# Nanobody design against the Holliday junction resolvase RuvX

Target, RuvX from Mycoplasmopsis: MRKLALDIGAASCGFAITDEQEIISSSLINLKFPENDFERIYEQIKIYLSEYKIDGLVIGYPLKIDGSKSSTTLMVEEVTERIKEIFNLPILFVNEQYSTKKAHWSND

Starting nanobody, numbered sequentially along the chain: QVQLQESGGGLVQAGGSLRLSCAASGNIDSNYPMGWYRQAPGKEREFVAAIWSDGFKFYADSVKGRFTISRDNAKNTVYLQMNSLKPEDTAVYYCASGYLEYWGQGTQVTVSS

Here is the predicted structure of the unmutated complex.
Amino acid sequence: MRKLALDIGAASCGFAITDEQEIISSSLINLKFPENDFERIYEQIKIYLSEYKIDGLVIGYPLKIDGSKSSTTLMVEEVTERIKEIFNLPILFVNEQYSTKKAHWSND
Amino acid sequence: QVQLQESGGGLVQAGGSLRLSCAASGNIDSNYPMGWYRQAPGKEREFVAAIWSDGFKFYADSVKGRFTISRDNAKNTVYLQMNSLKPEDTAVYYCASGYLEYWGQGTQVTVSS
């Protein structure tokens, strides 16, 4: 089974997918959409679930250095809650530097 | 109600090792990943490592090759073996669900030079 990684933005979402045998497999797309049109993210996840056997999600979780939640952090939390409701897949939050562009995996 | 309890923290010299444990009680969804996060004073919380129910593991760059996460599903316990410890590993270590719904109280790890 594979993990699907998401880098959620207000007008874009980066996608990457793991290989069962590799730490980091490949970037998929950087989906662009009208600001706050998050239905496009959910539609794209459905497409990937039809193409791959995915059993979990990795989502970048941004925090500000001053400890306050940014509007981006609150948006990611809200979109992720919808993803959880629609797909009922396990989710791992990681720091944003470990999202789709810098995710690191280990199969030991 | 889910409760997470960390143990195994302490003071250790640089280059040393510690093993952290996280015991979970209550009705936790076994399909969710469990992980470790840490927070040093004055810094934001950061991801350290996570283990998925199928045994797949994910590590932060700063700990890869030095830390090993493992899980004993029969005991509902997650472990973090920390080797080759450095002063920059000094932090409070928290066990959490991967969705960050449940958190432990934290265990202090102090690495002296």
């Amino acid at each position: 089974m594979r993990k699907l990684a998401l880098d959620i933005g207000a007008a874009s979402c980066g996608f990457a997918i793991t290989d069962e045998q590799e730490i980091i497999s490949s970037s998929l797309i950087n989906l662009k959409f009208p600001e706050n049109d998050f239905e496009r993210i959910y539609e794209q996840i459905k497409i990937y679930l039809s193409e791959y056997k995915i059993d979990g999600l990795v989502i970048g979780y941004p925090l500000k250095i001053d400890g306050s939640k940014s509007s981006t952090t609150l948006m990611v939390e809200e979109v992720t809650e919808r993803i959880k409701e629609i797909f009922n897949l396990p989710i791992l939050f990681v720091n944003e530097q470990y999202s789709t562009k810098k995710a690191h995996w280990s199969n030991d | 109600q889910v409760q997470l309890q960390e143990s195994g923290g302490g003071l250790v010299q640089a280059g040393g090792s510690l093993r952290l444990s996280c015991a979970a009680s209550g009705n936790i969804d076994s399909n969710y990943p469990m992980g470790w996060y840490r927070q040093a004073p004055g810094k934001e919380r950061e991801f350290v490592a996570a283990i998925w129910s199928d045994g797949f593991k994910f590590y932060a760059d700063s700990v890869k090759g030095r830390f090993t996460i493992s899980r004993d599903n029969a005991k509902n316990t997650v472990y973090l073996q920390m080797n080759s410890l450095k002063p920059e590993d000094t932090a409070v270590y928290y066990c959490a669900s991967g969705y960050l719904e449940y958190w432990g109280q934290g265990t202090q790890v102090t690495v002296s030079s």

All structures and binding outcomes here are predictions, with no measured affinities behind them.

1. Q: In the starting nanobody, Asp54 (CDR2) forms a salt bridge with target Lys3 but lies near target Asp55. Tyr99 (CDR3) touches target Thr80, Glu81, Lys84, Ile91 and Phe93. What follows from Asp54 to Arg with Tyr99 to Asp? A: Predicted affinity is higher, and this design becomes the incumbent, the base for further mutations. Asp99 forms a salt bridge with target Lys84 and keeps the backbone hydrogen bond to Ile91, while Arg54 grazes target Met1 and Asp55. Better charge matching at either site may explain the gain.

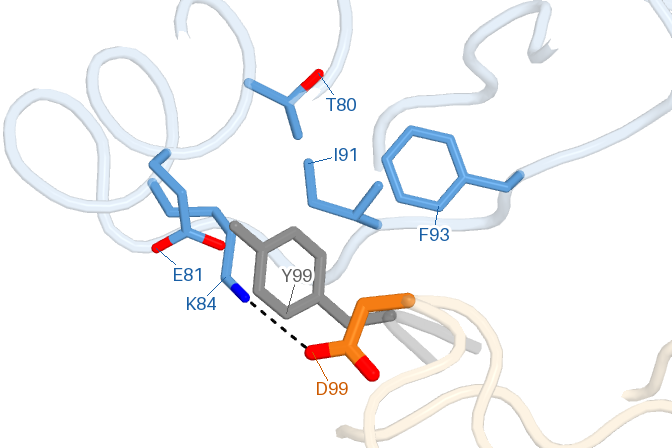
Tyr99 to Asp, with the old side chain gray, the new one orange, and target residues including Glu81, Lys84 and Ile91 blue. These views use one predicted model apiece and draw its polar contacts as dashes; the text follows the consensus of the predictions, so the two can differ.

2. Q: In CDR3, Gly98 shares a backbone hydrogen bond with target Phe93, and Leu100 rests against target Tyr61 and Phe93. How do Gly98 to Ala and Leu100 to Ala fare together? A: The pair lowers predicted affinity. Ala98 keeps the bond and adds contact with target Leu92, but Ala100 no longer reaches target Tyr61. Lost hydrophobic contact is a plausible cause, though either mutation could be responsible.

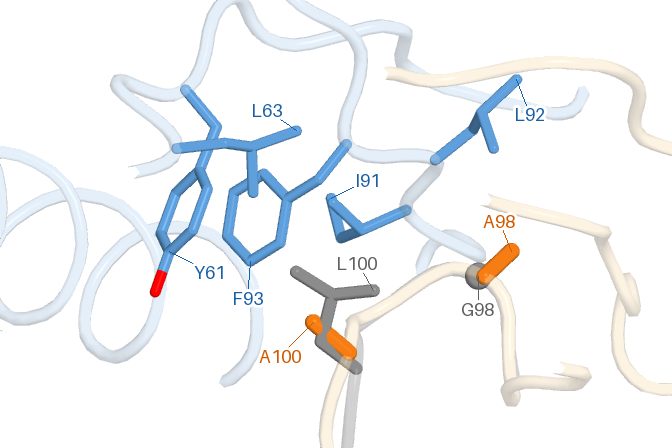
Gly98 to Ala and Leu100 to Ala, near target Tyr61, Leu92 and Phe93.

3. Q: In CDR2, Trp52 lies across target Lys3, Gly56, Val58, Pro90 and Leu92, while Phe56 meets target Lys3 and Glu22. What about Trp52 to Tyr with Phe56 to Tyr? A: Predicted affinity is much lower than the incumbent's. Tyr52 loses target Gly56 and Val58, and Tyr56 loses target Lys3, suggesting that the loop fits less snugly.

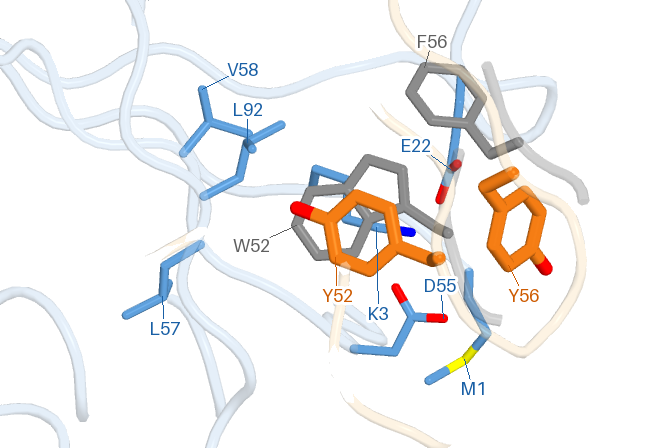
Trp52 to Tyr and Phe56 to Tyr, near target Lys3, Glu22 and Val58.

4. Q: Arg54 only brushes target Met1 and Asp55. Does Arg54 to Lys matter? A: Predicted affinity is about the same, so the incumbent stays. Lys54 keeps the positive charge and a faint contact with target Asp55, probably making the two interchangeable.

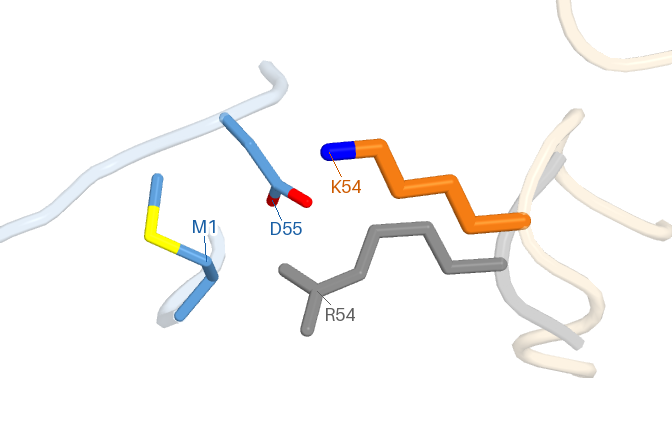
Arg54 to Lys, beside target Met1 and Asp55.

5. Q: What does Trp52 to Tyr do alone, where tryptophan covers target Lys3, Gly56, Val58, Pro90 and Leu92? A: It gives lower predicted affinity. Tyr52 retains only target Lys3, so its smaller ring seems unable to cover this largely nonpolar patch. The steeper drop in design 3 suggests that Tyr56 added a cost there.

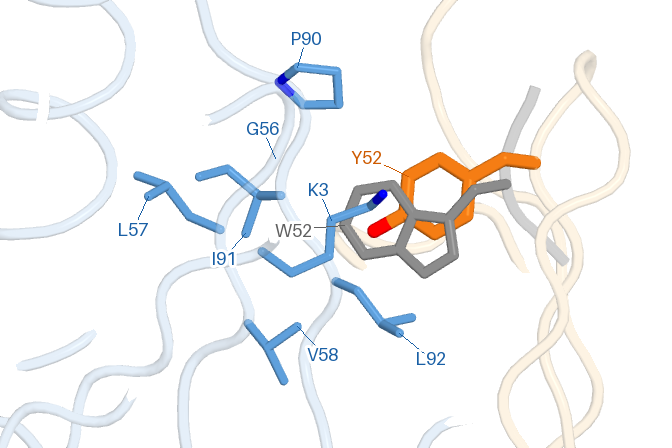
Trp52 to Tyr, near target Lys3, Val58, Pro90 and Leu92.

6. Q: Phe56 touches target Lys3 and Glu22, and its CDR2 neighbor Phe58 touches target Val94, Tyr98 and Trp105. What comes of Phe56 to Leu with Phe58 to Leu? A: Predicted affinity hardly moves, and neither is kept. Leu56 adds target Trp105, while Leu58 settles against target Ala103, His104 and Trp105. Neither position appears to need an aromatic ring.

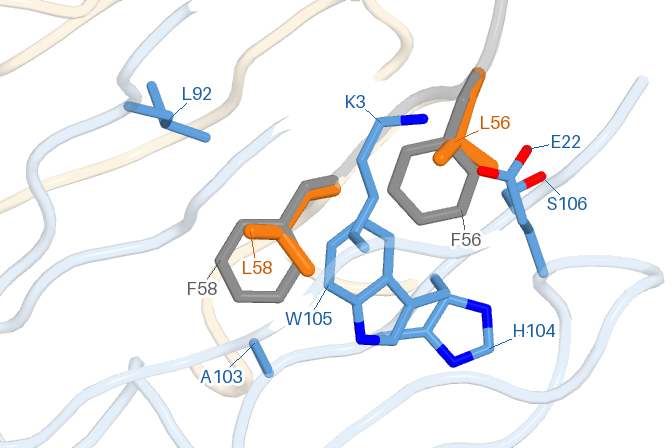
Phe56 to Leu and Phe58 to Leu, near target Glu22, His104 and Trp105.

7. Q: Trp52 covers the patch around target Leu92, and Gly98 bonds to the backbone of target Phe93. What happens with Trp52 to Leu and Gly98 to Glu? A: The design has far lower predicted affinity. It cannot be placed reliably on the target, so contacts offer no explanation. Losing the broad ring or crowding a charge against the paired backbones could each hurt.

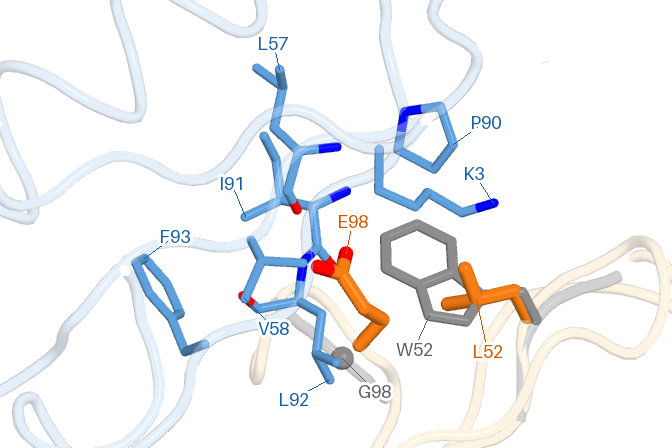
Trp52 to Leu and Gly98 to Glu, overlaid on the incumbent's pose near target Leu92 and Phe93.

8. Q: Leu100 sits against target Tyr61 and Phe93. How does Leu100 to Met compare? A: Predicted affinity is essentially unchanged, and leucine stays. Met100 keeps both contacts and reaches target Leu63, but binder Tyr37 loses that same residue, perhaps an even trade.

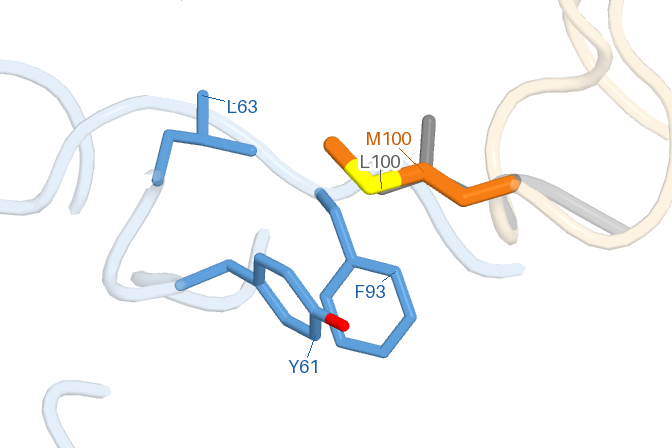
Leu100 to Met, beside target Tyr61, Leu63 and Phe93.

9. Q: Phe58 contacts target Val94, Tyr98 and Trp105. What is the effect of Phe58 to Ser? A: The incumbent stays, with predicted affinity about level. Ser58 touches only target Trp105, which suggests that the ring's other contacts contribute little overall.

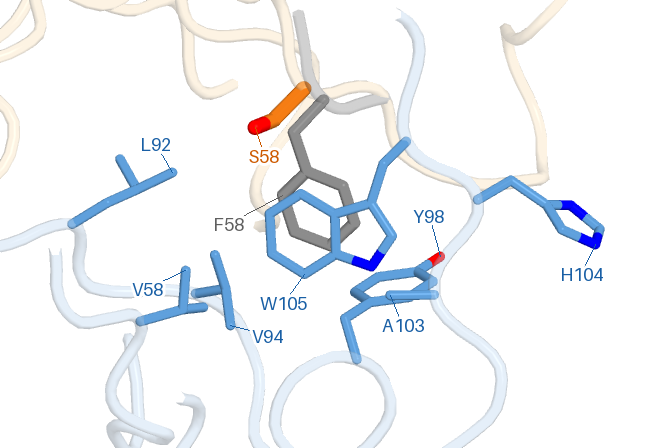
Phe58 to Ser, near target Val94, Tyr98 and Trp105.

10. Q: Trp52 spans the patch between target Lys3 and Leu92, while Gly55 (CDR2) has no steady partner. What do Trp52 to Glu and Gly55 to Lys bring? A: Predicted affinity is much lower. Glu52 holds only target Lys3 and Leu92, and Lys55 skims target Ser106 to Asp108. The nanobody shifts, and its Tyr37 and Gln39 lose their hydrogen bonds to the target backbone. A carboxylate probably suits the nonpolar patch poorly, though Lys55 may share the blame.

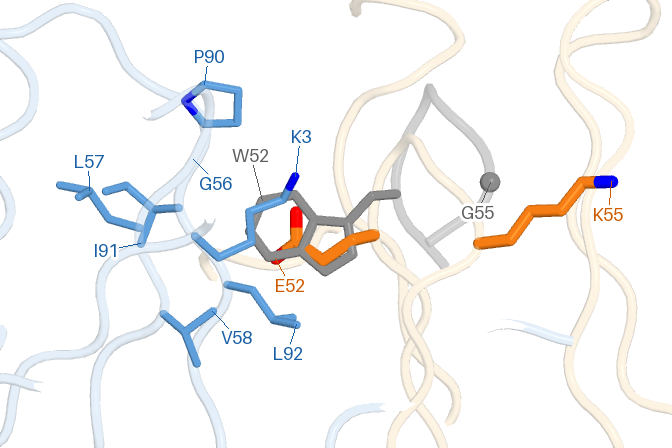
Trp52 to Glu and Gly55 to Lys, with target Lys3, Pro90 and Leu92.

11. Q: Phe56 leans on target Lys3 and Glu22. What does Phe56 to Asn do? A: Higher predicted affinity makes this the new incumbent. Asn56 hydrogen-bonds to target Glu22, and binder Tyr59 and Lys64 gain bonds to the backbone of target His104 and Trp105, respectively. A small amide likely suits this charged spot because it offers a hydrogen bond that phenylalanine and leucine cannot.

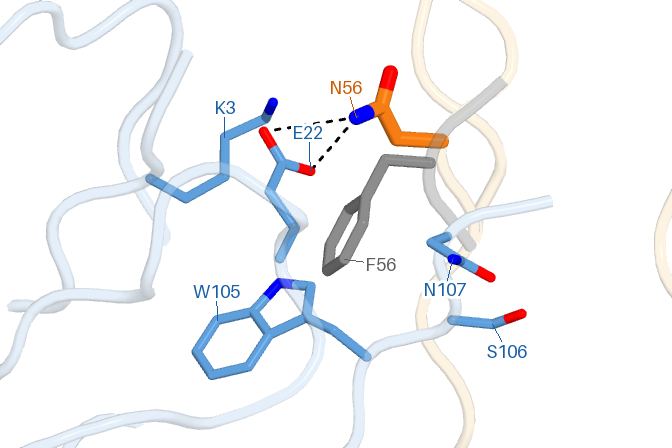
Phe56 to Asn, near target Lys3, Glu22 and Trp105.

12. Q: Lys57 (CDR2) touches target Asp108 and pairs backbones with target Ser106, while Trp52 covers the patch around target Leu92. How does Trp52 to Tyr fare with Lys57 to Pro? A: Predicted affinity is far lower, and no dependable binding arrangement emerges. Tyr52 is already costly alone, and proline may add to that by restricting the loop and removing a backbone hydrogen-bond donor.

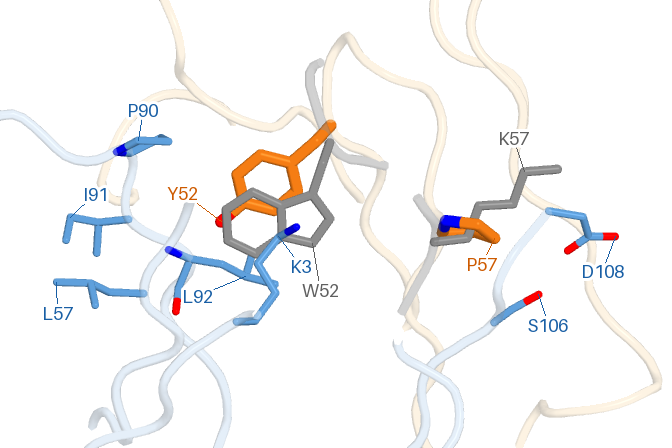
Trp52 to Tyr and Lys57 to Pro, overlaid on the incumbent's pose near target Leu92, Ser106 and Asp108.

13. Q: Asp99 forms a salt bridge with target Lys84. What if Asp99 to Tyr restores the starting residue? A: The reversal leaves predicted affinity much lower and the nanobody's placement uncertain. This points to the salt bridge as important in the incumbent. The starting design accommodates Tyr99, so the penalty probably depends on the other mutations now present.

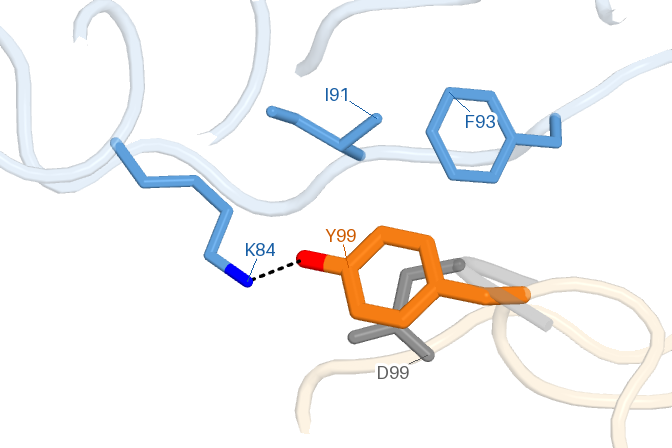
Asp99 to Tyr, with target Lys84, Ile91 and Phe93.

14. Q: Pro33 (CDR1) rests on target Ile91 and Leu92, next to where Gly98 bonds to target Phe93. What results from Pro33 to Asp with Gly98 to His? A: Predicted affinity is sharply lower. His98 keeps the backbone bond and touches target Leu92, but Asp33 merely grazes target Pro90, and binder Tyr32 loses target Pro90 and Ile91. Charge against a nonpolar strand, or bulk at position 98, may push CDR1 away.

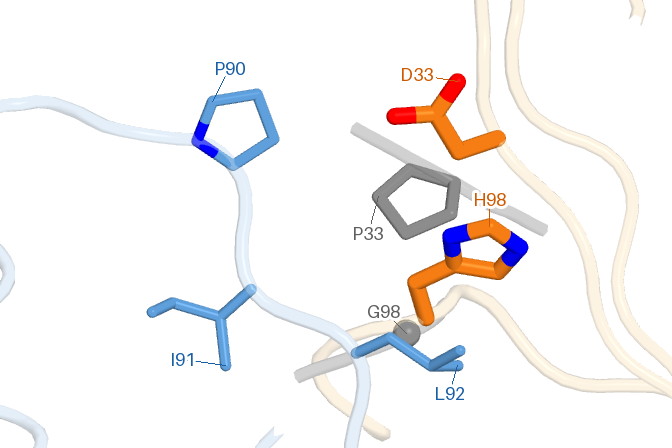
Pro33 to Asp and Gly98 to His, near target Pro90, Ile91 and Leu92.

15. Q: Phe58 now touches target Leu92, Val94, Tyr98, Ala103, His104 and Trp105. Does Phe58 to Met make a difference? A: Predicted affinity is similar, and phenylalanine stays. Met58 meets target Val58, Val94, Ala103 and Trp105, again suggesting a tolerant position.

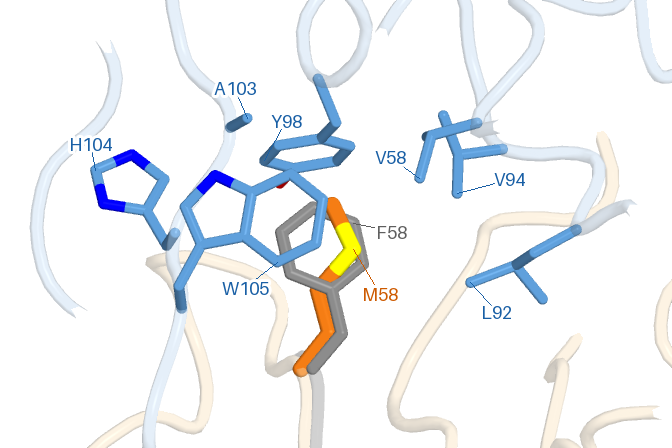
Phe58 to Met, near target Val58, Val94 and Trp105.

16. Q: Tyr32 (CDR1) touches target Pro90 and Ile91, Lys57 meets target Ser106 and Asp108, and Leu100 contacts target Tyr61 and Phe93. What about Tyr32 to Lys, Lys57 to Val and Leu100 to Phe together? A: Predicted affinity is higher, and all three enter the incumbent. Phe100 lies against target Tyr61, Leu63 and Phe93. Lys32, however, sits near the like-charged target Lys84, and Val57 loses the backbone bond to target Ser106. Aromatic packing may outweigh those costs, but no mutation is tested alone.

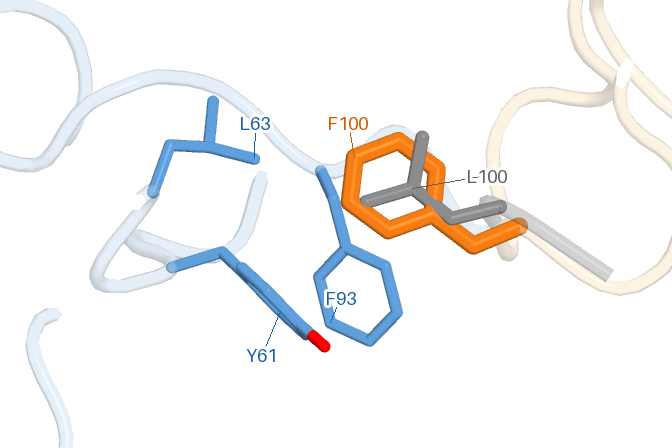
Leu100 to Phe, beside target Tyr61, Leu63 and Phe93.

17. Q: Trp52 still covers target Lys3, Gly56, Val58, Pro90 and Leu92. What follows from Trp52 to Val? A: Far lower predicted affinity results, with no trustworthy model of the complex. Valine is nonpolar but short, so the patch seems to require breadth as well as hydrophobicity.

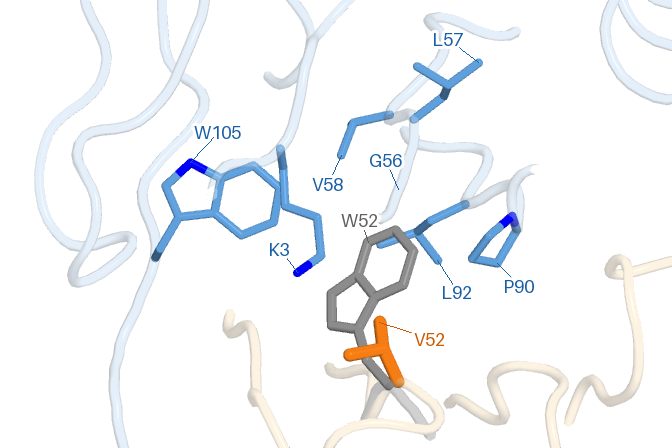
Trp52 to Val, overlaid on the incumbent's pose near target Val58, Pro90 and Leu92.

18. Q: Asn56 hydrogen-bonds to target Glu22, and Phe100 nestles against target Tyr61, Leu63 and Phe93. How do Asn56 to His and Phe100 to Asp fare? A: Predicted affinity is much lower, and the binding geometry is unresolved. Burying aspartate among nonpolar residues is likely costly, and histidine may also disturb the bond to target Glu22.

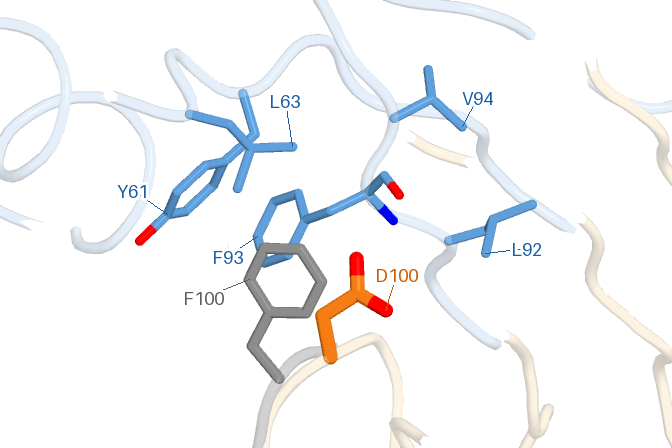
Phe100 to Asp, overlaid on the incumbent's pose near target Tyr61, Leu63 and Phe93.

Design 16 is the best overall, with much higher predicted affinity than the start and a confidently modelled interface. It carries Tyr32 to Lys, Asp54 to Arg, Phe56 to Asn, Lys57 to Val, Tyr99 to Asp and Leu100 to Phe.

Its sequence: QVQLQESGGGLVQAGGSLRLSCAASGNIDSNKPMGWYRQAPGKEREFVAAIWSRGNVFYADSVKGRFTISRDNAKNTVYLQMNSLKPEDTAVYYCASGDFEYWGQGTQVTVSS

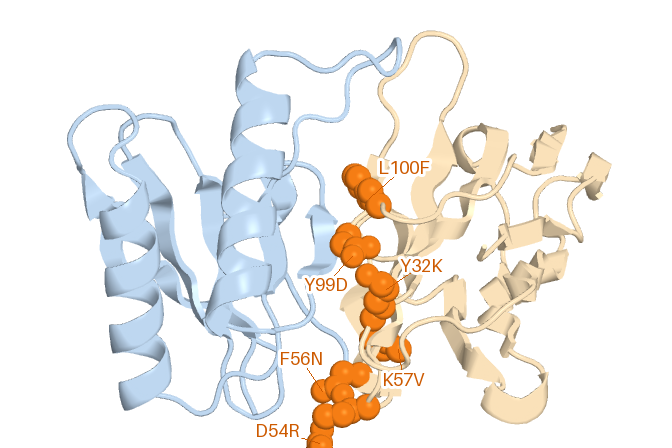
The final complex, with the target pale blue, the binder pale orange and side chains that differ from the start as orange spheres.

The predictions favor a binder that covers the target's nonpolar stretch from Pro90 to Val94. Binder Trp52 supplies a broad ring, supported by Pro33 and framework Phe47, while Gly98 and Tyr37 hydrogen-bond to the backbone of target Phe93. Position 100 suits a sizable hydrophobic residue such as leucine, methionine or phenylalanine.

Around that core, the predictions favor matched polar partners: Asp99 for target Lys84, Asn56 for target Glu22, and possibly a positive residue at 54, where the final arginine forms a salt bridge with target Asp55. Binder position 58 is permissive. The clearest things to avoid are replacing Trp52 and returning Asp99 to tyrosine. Acidic residues at 33, 98 or 100, any enlargement of Gly98, and proline at 57 also look unfavorable, though that evidence comes only from combined mutations.